# Mutating a minibinder against a TraE/TraK family protein

The target is a TraE/TraK family type IV conjugative transfer system protein from Enterobacter kobei, possibly just one domain of it. Its site spans helices, strands and an extended stretch near the C-terminus.

Target sequence: MTQFAASFIYWRLNVTPENIDNNQKMILGFVPSAERDELKKALDIEAERIRKAGISTQFDTKEIRVMDDGSVQYSGVLKSSTTNGVIITPMKDQEKTYRLKLSYENGVINLHSFEELQPVSTTN

Starting minibinder, 87 residues: GLRINDYTVDIVPEGDDTYVAYLYDEDGNEIDKDTTEVKDGILEFDFYDEDNDVYITLTIDKDGEAYAKVRPADVPEEVAQWFLNFN

Computed backbone of the complex, before any changes:
């Protein structure tokens, strides 16, 4: 399960205006038909933003947790940049956490959710 | 108190299984509050920050772990479980 989760993390979070359509196509192939339309709507919004703002991202995984409900949580650093076609401008690195729900049914890997979670810490 | 990005949250008990959570900006101004009951061992608070036009959901799960979700208001709620922010 974690090997498949790593592939989804890779495709979803290491994007450029040039690869976004292909990366999204890989992910959609693993989503059950009942959930595919919702994911496609989210992906279309994301791709438009990526292409319009010239965003490229890379995710550097720091921690992987398997949750009690069987979901897999990736925490790490999302490094990003934007470009206008001439100048590439780095953006501030962001700590990100993502939670994925997968299942293995009848020899098929299914992706059921891919959520971004904001870290919550205690204050003194 | 809890911290989500630049927000802070204070959670106060208000009765049997009922809690109120206050959301503050980085300057300490109250943005919103939400009152809810524990449901199936989980607390879920929903906030709206009108200045940034985002919805914030704070969840405290059965194990007492806290996590949050932030959704821009122009992103439909129906896709919230899939949408990722890349900015």
């Amino acid at each position: 399960m974690t090997q498949f989760a790593a592939s989804f993390i890779y495709w979803r979070l290491n994007v450029t205006p040039e690869n976004i359509d292909n990366n999204q196509k890989m992910i959609l192939g693993f989503v059950p038909s009942a959930e595919r339309d919702e994911l496609k709507k989210a992906l279309d919004i994301e791709a438009e933003r990526i292409r319009k703002a010239g965003i490229s991202t890379q995710f550097d995984t720091k921690e992987i947790r398997v949750m009690d409900d069987g979901s897999v949580q990736y925490s790490g650093v999302l490094k990003s940049s934007t470009t206008n076609g001439v100048i590439i401008t780095p953006m501030k690195d962001q700590e990100k956490t993502y939670r994925l729900k997968l299942s293995y049914e009848n020899g098929v890997i299914n992706l059921h959710s891919f959520e971004e979670l904001q870290p919550v810490s205690t204050t003194n | 108190g809890l911290r989500i990005n630049d927000y802070t949250v204070d959670i106060v008990p208000e009765g049997d299984d009922t809690y109120v959570a206050y959301l503050y900006d980085e300057d300490g101004n109250e943005i919103d509050k939400d009152t809810t009951e524990v449901k199936d061992g989980i607390l879920e608070f929903d906030f709206y920050d009108e200045d940034n036009d985002v919805y914030i959901t704070l969840t405290i799960d059965k194990d007492g772990e806290a996590y949050a979700k932030v959704r821009p208001a122009d992103v439909p709620e129906e896709v919230a479980q899939w949408f990722l922010n890349f900015n």

All structures and outcomes here come from computational prediction, not experiment. Each mutant is built on and compared with the baseline, the best design so far, and is discarded unless stated otherwise. Mutations are always in the binder.

## The binder's tail and neighbouring strands

Q: What happens with glutamate in place of Tyr67 and arginine in place of Trp82?

A: Tyr67 rests on target Arg99 and Leu117, while Trp82, in the tail, lies among target Val31, Leu39 and Leu111 to Phe114. The pair is predicted to be strongly deleterious. No reliable binding arrangement emerges, plausibly because charges replace two packed rings.

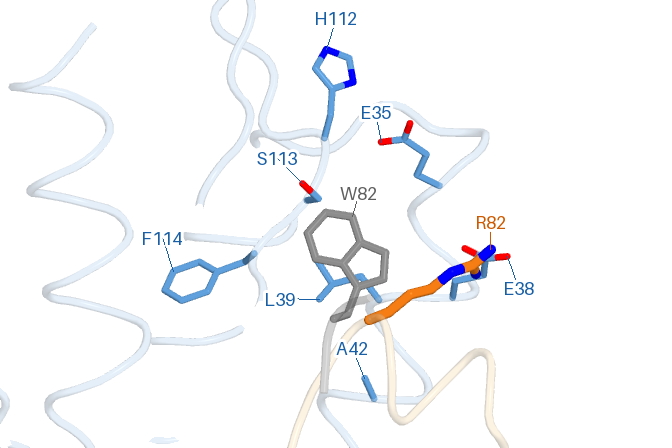
Arginine in place of Trp82, overlaid on the baseline pose near target Leu39 and Phe114, with the old side chain gray, the new orange and target residues blue. These views use one predicted model apiece and draw its polar contacts as dashes; the text goes by what most predictions agree on, which may be fewer bonds.

Q: What about leucine in place of Ala66 and tyrosine in place of Phe83?

A: Ala66 touches target Val120; Phe83 lies against target Ile45, Glu46 and Arg49. The predicted effect is neutral. Leucine keeps its contact, while tyrosine only grazes the target, suggesting that the ring's packing is dispensable.

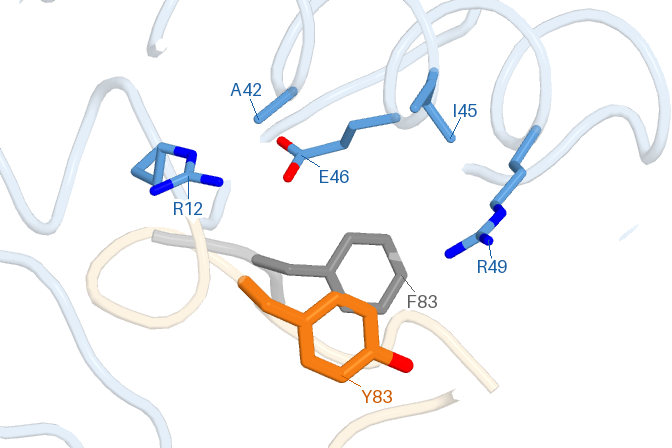
Tyrosine in place of Phe83, with target Ile45, Glu46 and Arg49.

Q: How does tyrosine in place of Trp82 fare with valine in place of Leu84?

A: Trp82 occupies its largely nonpolar pocket, and Leu84 contacts target Arg12, Tyr98 and Phe114 to Glu116. This mutant is predicted to be beneficial and becomes the baseline. Tyr82 retains much of the packing and adds hydrogen bonds to target Glu35 and the backbone of target Leu111 and His112. Val84 keeps most of leucine's neighbours. The new bonds may help, though neither mutation is tested alone.

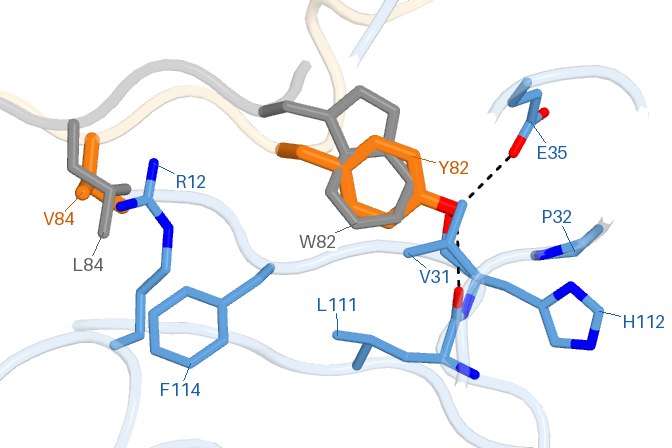
Tyrosine in place of Trp82 and valine in place of Leu84, with target Arg12, Glu35, Leu111 and His112.

Q: What comes of asparagine in place of Leu58 and glutamate in place of Val70?

A: These strand residues meet the target's C-terminal stretch: Leu58 covers Val120, and Val70 brushes Gln118. Together the mutations are predicted to be deleterious. Glu70 gains contact with target Gln118, but Asn58 withdraws from the valine, which probably prefers nonpolar company.

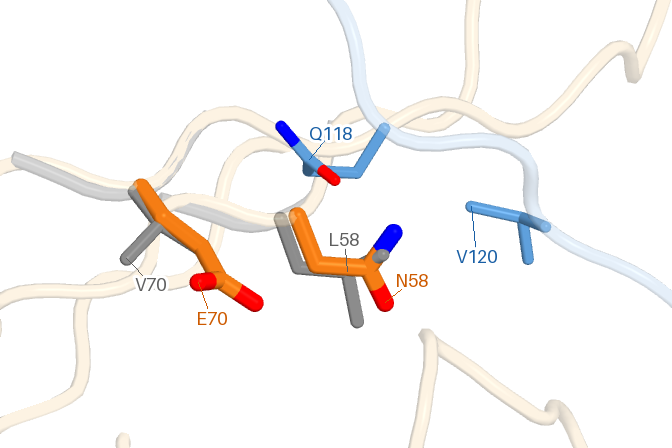
Asparagine in place of Leu58 and glutamate in place of Val70, with target Gln118 and Val120.

Q: And alanine in place of Phe83 with tyrosine in place of Phe86?

A: Phe83 now only skims the target, whereas Phe86 nestles among target Arg12, Val15, Glu46, Ile50 and Thr57. The prediction is deleterious. Ala83 stays peripheral, and Tyr86 adds hydrogen bonds to target Arg12 and Glu46. These may not repay the cost of burying a hydroxyl, though alanine could also be responsible.

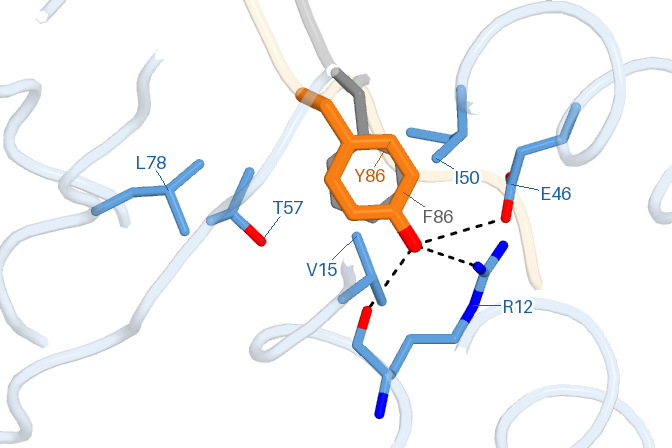
Tyrosine in place of Phe86, with target Arg12, Val15, Glu46 and Ile50.

## The strand edges and flanking loops

Q: What follows from threonine in place of Asn5 and arginine in place of Lys69?

A: Asn5 grazes target Gln118, and Lys69 forms a salt bridge with target Glu115. This mutant is predicted to be neutral. Thr5 remains marginal and Arg69 preserves the bridge, so either positive side chain seems to serve.

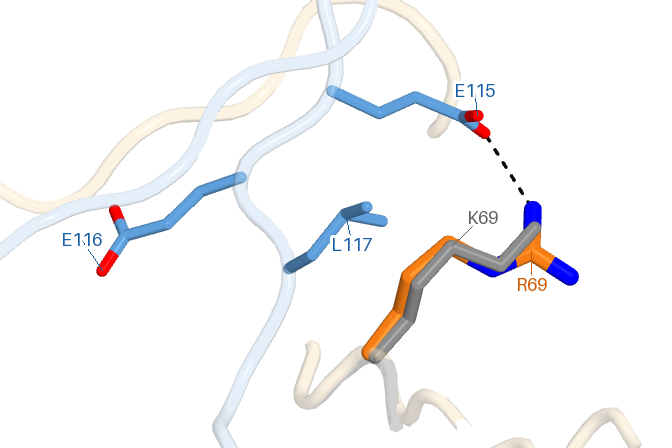
Arginine in place of Lys69, with target Glu115 and Leu117.

Q: What about asparagine in place of Asp63, plus tyrosine in place of Phe83?

A: Asp63 has no steady target contact, and Phe83 lightly touches target Phe114 to Glu116. The combination is predicted to be beneficial, and both mutations join the baseline. Tyr83 stays peripheral and Asn63 just reaches target Asp68. Removing a negative charge near that aspartate may help, but the contacts offer no clear explanation.

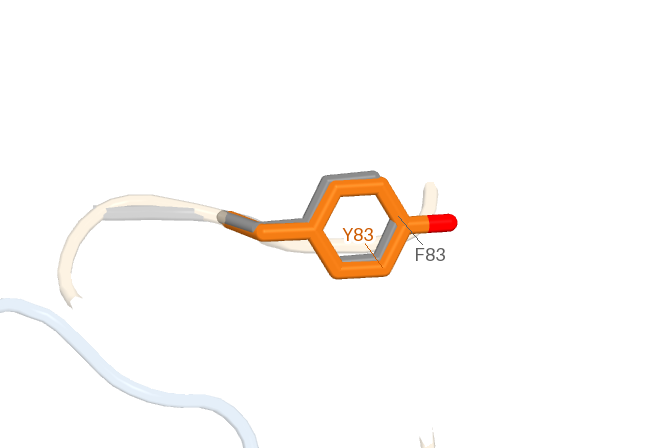
Tyrosine in place of Phe83, with no target residue close enough to draw.

Q: How do alanine in place of Leu2 and valine in place of Tyr67 compare?

A: Leu2 sits against target Val120 and Thr122, and Tyr67 against target Arg99 and Leu117. They are predicted to be deleterious together. Ala2 makes only faint contact, Val67 loses the arginine, and binder Gly1 loses a hydrogen bond to target Thr123. Smaller side chains probably cover too little surface.

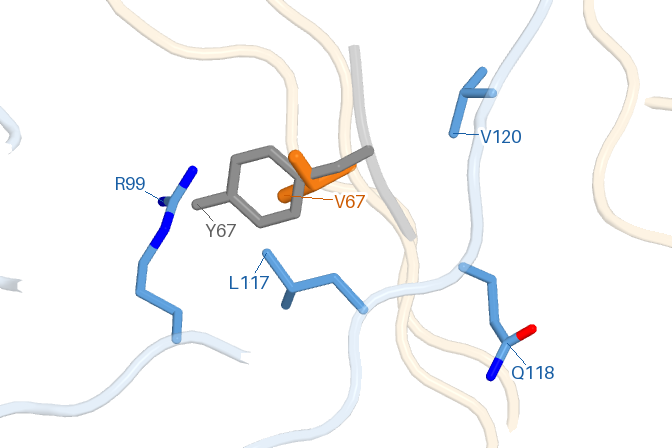
Valine in place of Tyr67, with target Arg99 and Leu117.

## The tail pockets and the target's C-terminal stretch

Q: What happens with isoleucine in place of Leu2 and alanine in place of Phe86?

A: Leu2 covers target Val120 and Thr122; Phe86 fills the pocket by target Val15 and Ile50. The predicted result is strongly deleterious. Ala86 merely brushes target Arg49, while Ile2, Ile4 and Leu58 of the binder all loosen from target Val120. Two nonpolar patches suffer at once, which may explain the size of the loss.

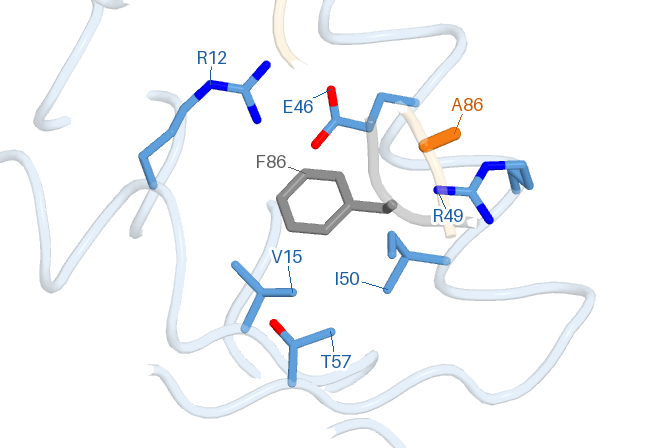
Alanine in place of Phe86, with target Val15, Arg49 and Ile50.

Q: And phenylalanine in place of Leu2 with arginine in place of Tyr82?

A: Leu2 touches target Val120 and Thr122, and Tyr82 both packs and hydrogen-bonds in its pocket. This pair is predicted to be strongly deleterious. Phe2 keeps leucine's contacts, but Arg82 leaves the pocket for a salt bridge with target Glu46. The vacated pocket is the likelier cause.

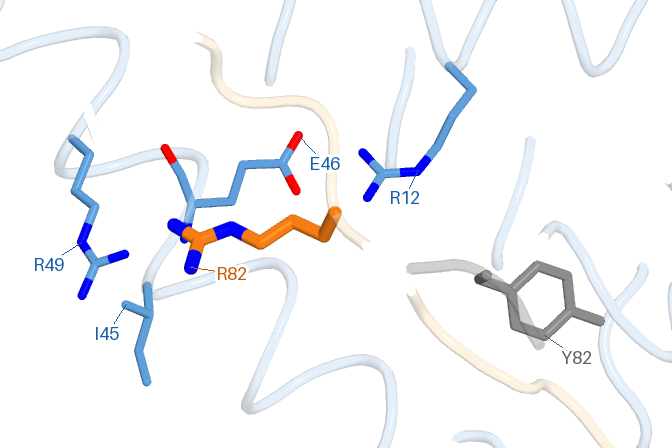
Arginine in place of Tyr82, with the baseline overlaid on the new pose near target Glu46 and Arg49.

Q: What comes of alanine in place of Ile4 and serine in place of Ala68?

A: Ile4 leans on target Val120, and Ala68 pairs backbone to backbone with target Gln118. The mutant is predicted to be deleterious. Ser68 preserves the pairing, but Ala4 hardly reaches the valine, pointing to lost nonpolar cover.

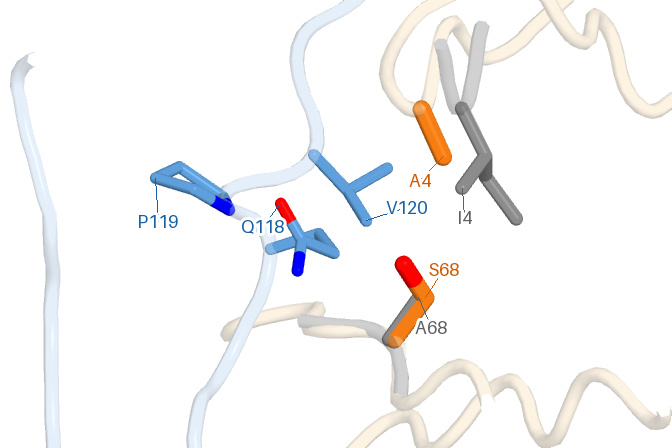
Alanine in place of Ile4 and serine in place of Ala68, with target Gln118 and Val120.

Q: What about isoleucine in place of Tyr82 and lysine in place of Val84?

A: Tyr82 bonds to target Glu35, Leu111 and His112; Val84 sits among target Arg12, Tyr98, Phe114 and Glu116. The prediction is strongly deleterious. The binder shifts, with Ile82 against target Glu35, Glu38 and Leu39, and Lys84 just brushing target Glu115. Neither replacement appears able to hold the original pocket.

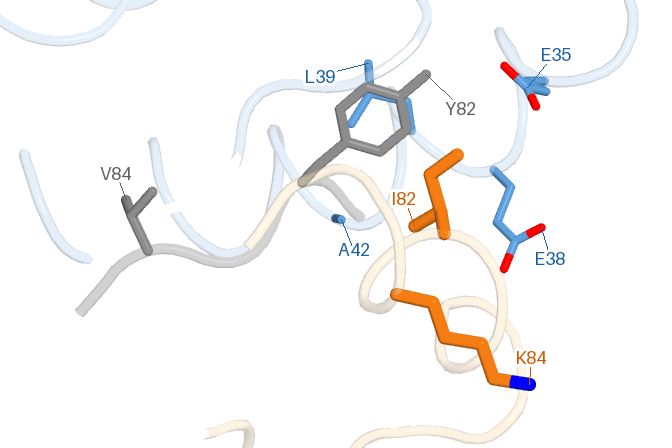
Isoleucine in place of Tyr82 and lysine in place of Val84, with the baseline overlaid on the new pose near target Glu35, Glu38 and Leu39.

Q: How does proline in place of Ala66 fare with leucine in place of Phe86?

A: Ala66 touches target Val120, and Phe86 reaches from target Arg12 and Val15 to Ile50. These mutations are predicted to be neutral. Pro66 keeps its contact, while Leu86 retains only target Val15. A sizeable nonpolar side chain may be enough there, even without a ring.

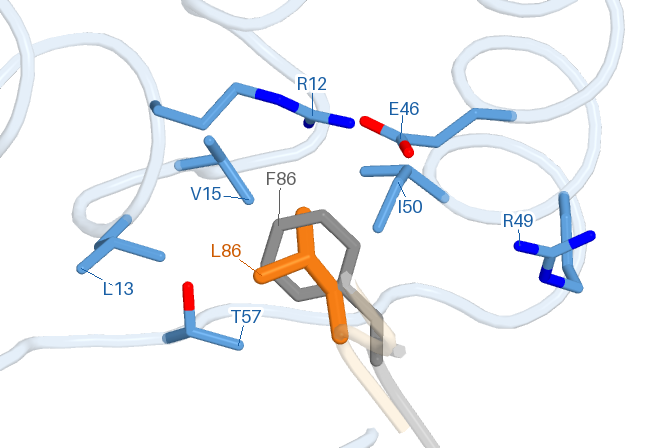
Leucine in place of Phe86, with target Val15, Glu46 and Ile50.

Q: What follows from threonine in place of Asn5 and methionine in place of Ala68?

A: Asn5 grazes target Gln118, whose backbone pairs with Ala68. The predicted effect is deleterious. Thr5 loses contact. Met68 keeps the pairing and reaches target Val120, but binder Leu2 leaves that valine and Gly1 loses its bonds to target Thr123. Since Thr5 was tolerated earlier, crowding by methionine is the likelier cause.

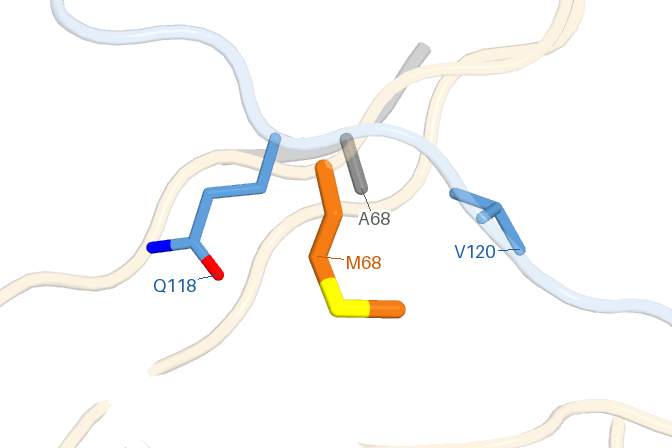
Methionine in place of Ala68, with target Gln118 and Val120.

## Contacts along the target's strands

Q: What happens with glutamate in place of Tyr67 and asparagine in place of Gln81?

A: Tyr67 rests on target Arg99 and Leu117; Gln81 hydrogen-bonds to target Glu35 and the backbone of target Phe114. The pair is predicted to be deleterious. Glu67 forms a salt bridge with the arginine but loses the leucine, and binder Glu65 loses its bridge to target Arg65. Asn81 trades target Glu35 for the backbone of target His112. The new bonds apparently fail to offset these losses.

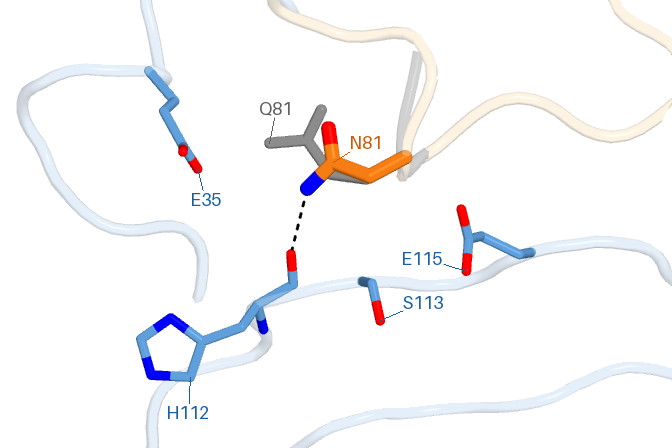
Asparagine in place of Gln81, with target Glu35, His112 and Ser113.

Q: What about tyrosine in place of Val84 and phenylalanine in place of Asn87?

A: Val84 tucks in beside target Tyr98 and Phe114, and Asn87 hydrogen-bonds to target Arg49. This mutant is predicted to be strongly deleterious. Tyr84 bonds to target Arg12 and Glu46, Phe87 swaps its bond for contact with target Ile55 and Met91, and binder Phe86 loses target Arg12. The added bulk may strain the tail despite the extra contacts.

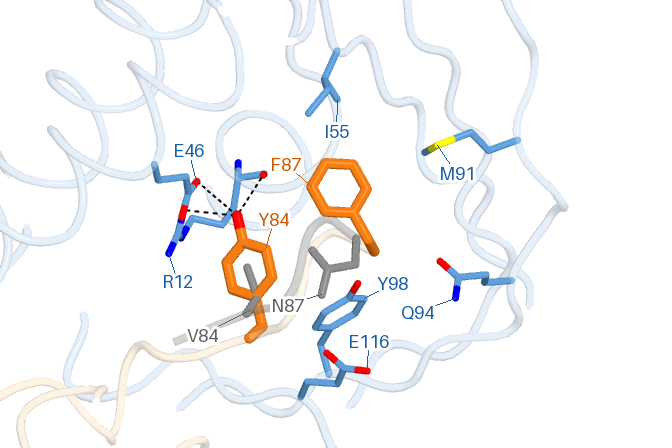
Tyrosine in place of Val84 and phenylalanine in place of Asn87, with target Arg12, Glu46, Ile55 and Met91.

Q: And methionine in place of Asn5 with histidine in place of Val84?

A: Asn5 skims target Gln118; Val84 contacts target Arg12, Tyr98, Phe114 and Glu116. The outcome is predicted to be deleterious. Met5 settles on the glutamine and His84 hydrogen-bonds to target Tyr98 and Glu116, but both His84 and binder Phe86 lose packing against target Arg12. A polar ring probably suits this pocket less than valine.

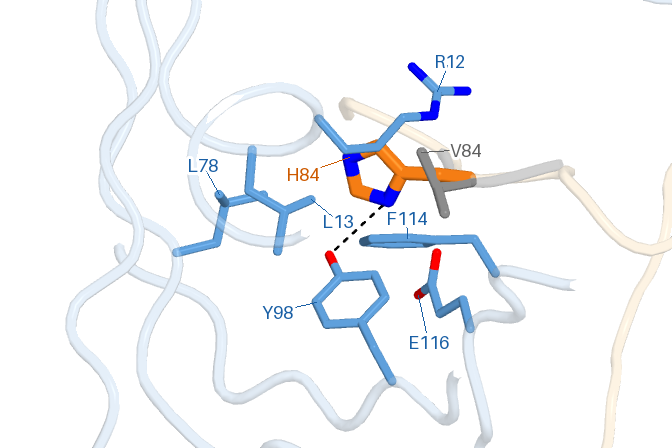
Histidine in place of Val84, with target Arg12, Tyr98 and Glu116.

## What the target wants from a binder

The best design, predicted to improve on the start, carries Asn63, Tyr82, Tyr83 and Val84: GLRINDYTVDIVPEGDDTYVAYLYDEDGNEIDKDTTEVKDGILEFDFYDEDNDVYITLTIDKNGEAYAKVRPADVPEEVAQYYVNFN

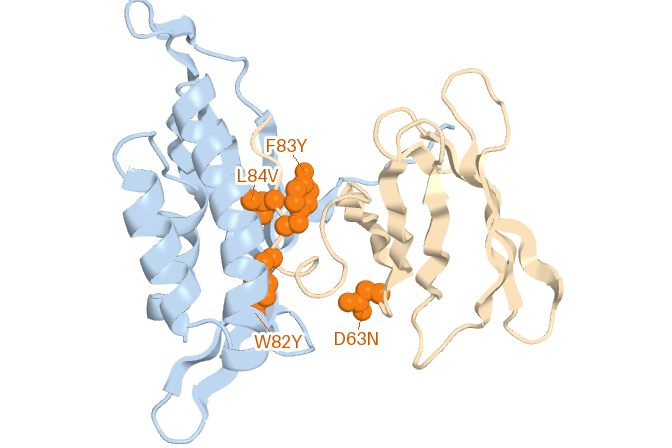
The final complex, with the target pale blue, the binder pale orange and side chains that differ from the start as orange spheres.

In the binder's tail, the predictions favor an aromatic residue at 82, especially tyrosine bonding to target Glu35, a compact nonpolar residue at 84, and phenylalanine or leucine at 86. Along the strands, they favor Leu2, Ile4 and Leu58 around target Val120, a small residue at 68 pairing with target Gln118, Tyr67 over target Arg99 and Leu117, and a positive charge at 69 facing target Glu115. Position 66 appears tolerant.

They disfavor charges at 82 or 84, polar rings at 84, alanine at 86, and shrinking the side chains around target Val120. New hydrogen bonds and salt bridges seldom seem to compensate for disturbed packing. Because the mutations come in pairs, each single-position preference remains an inference.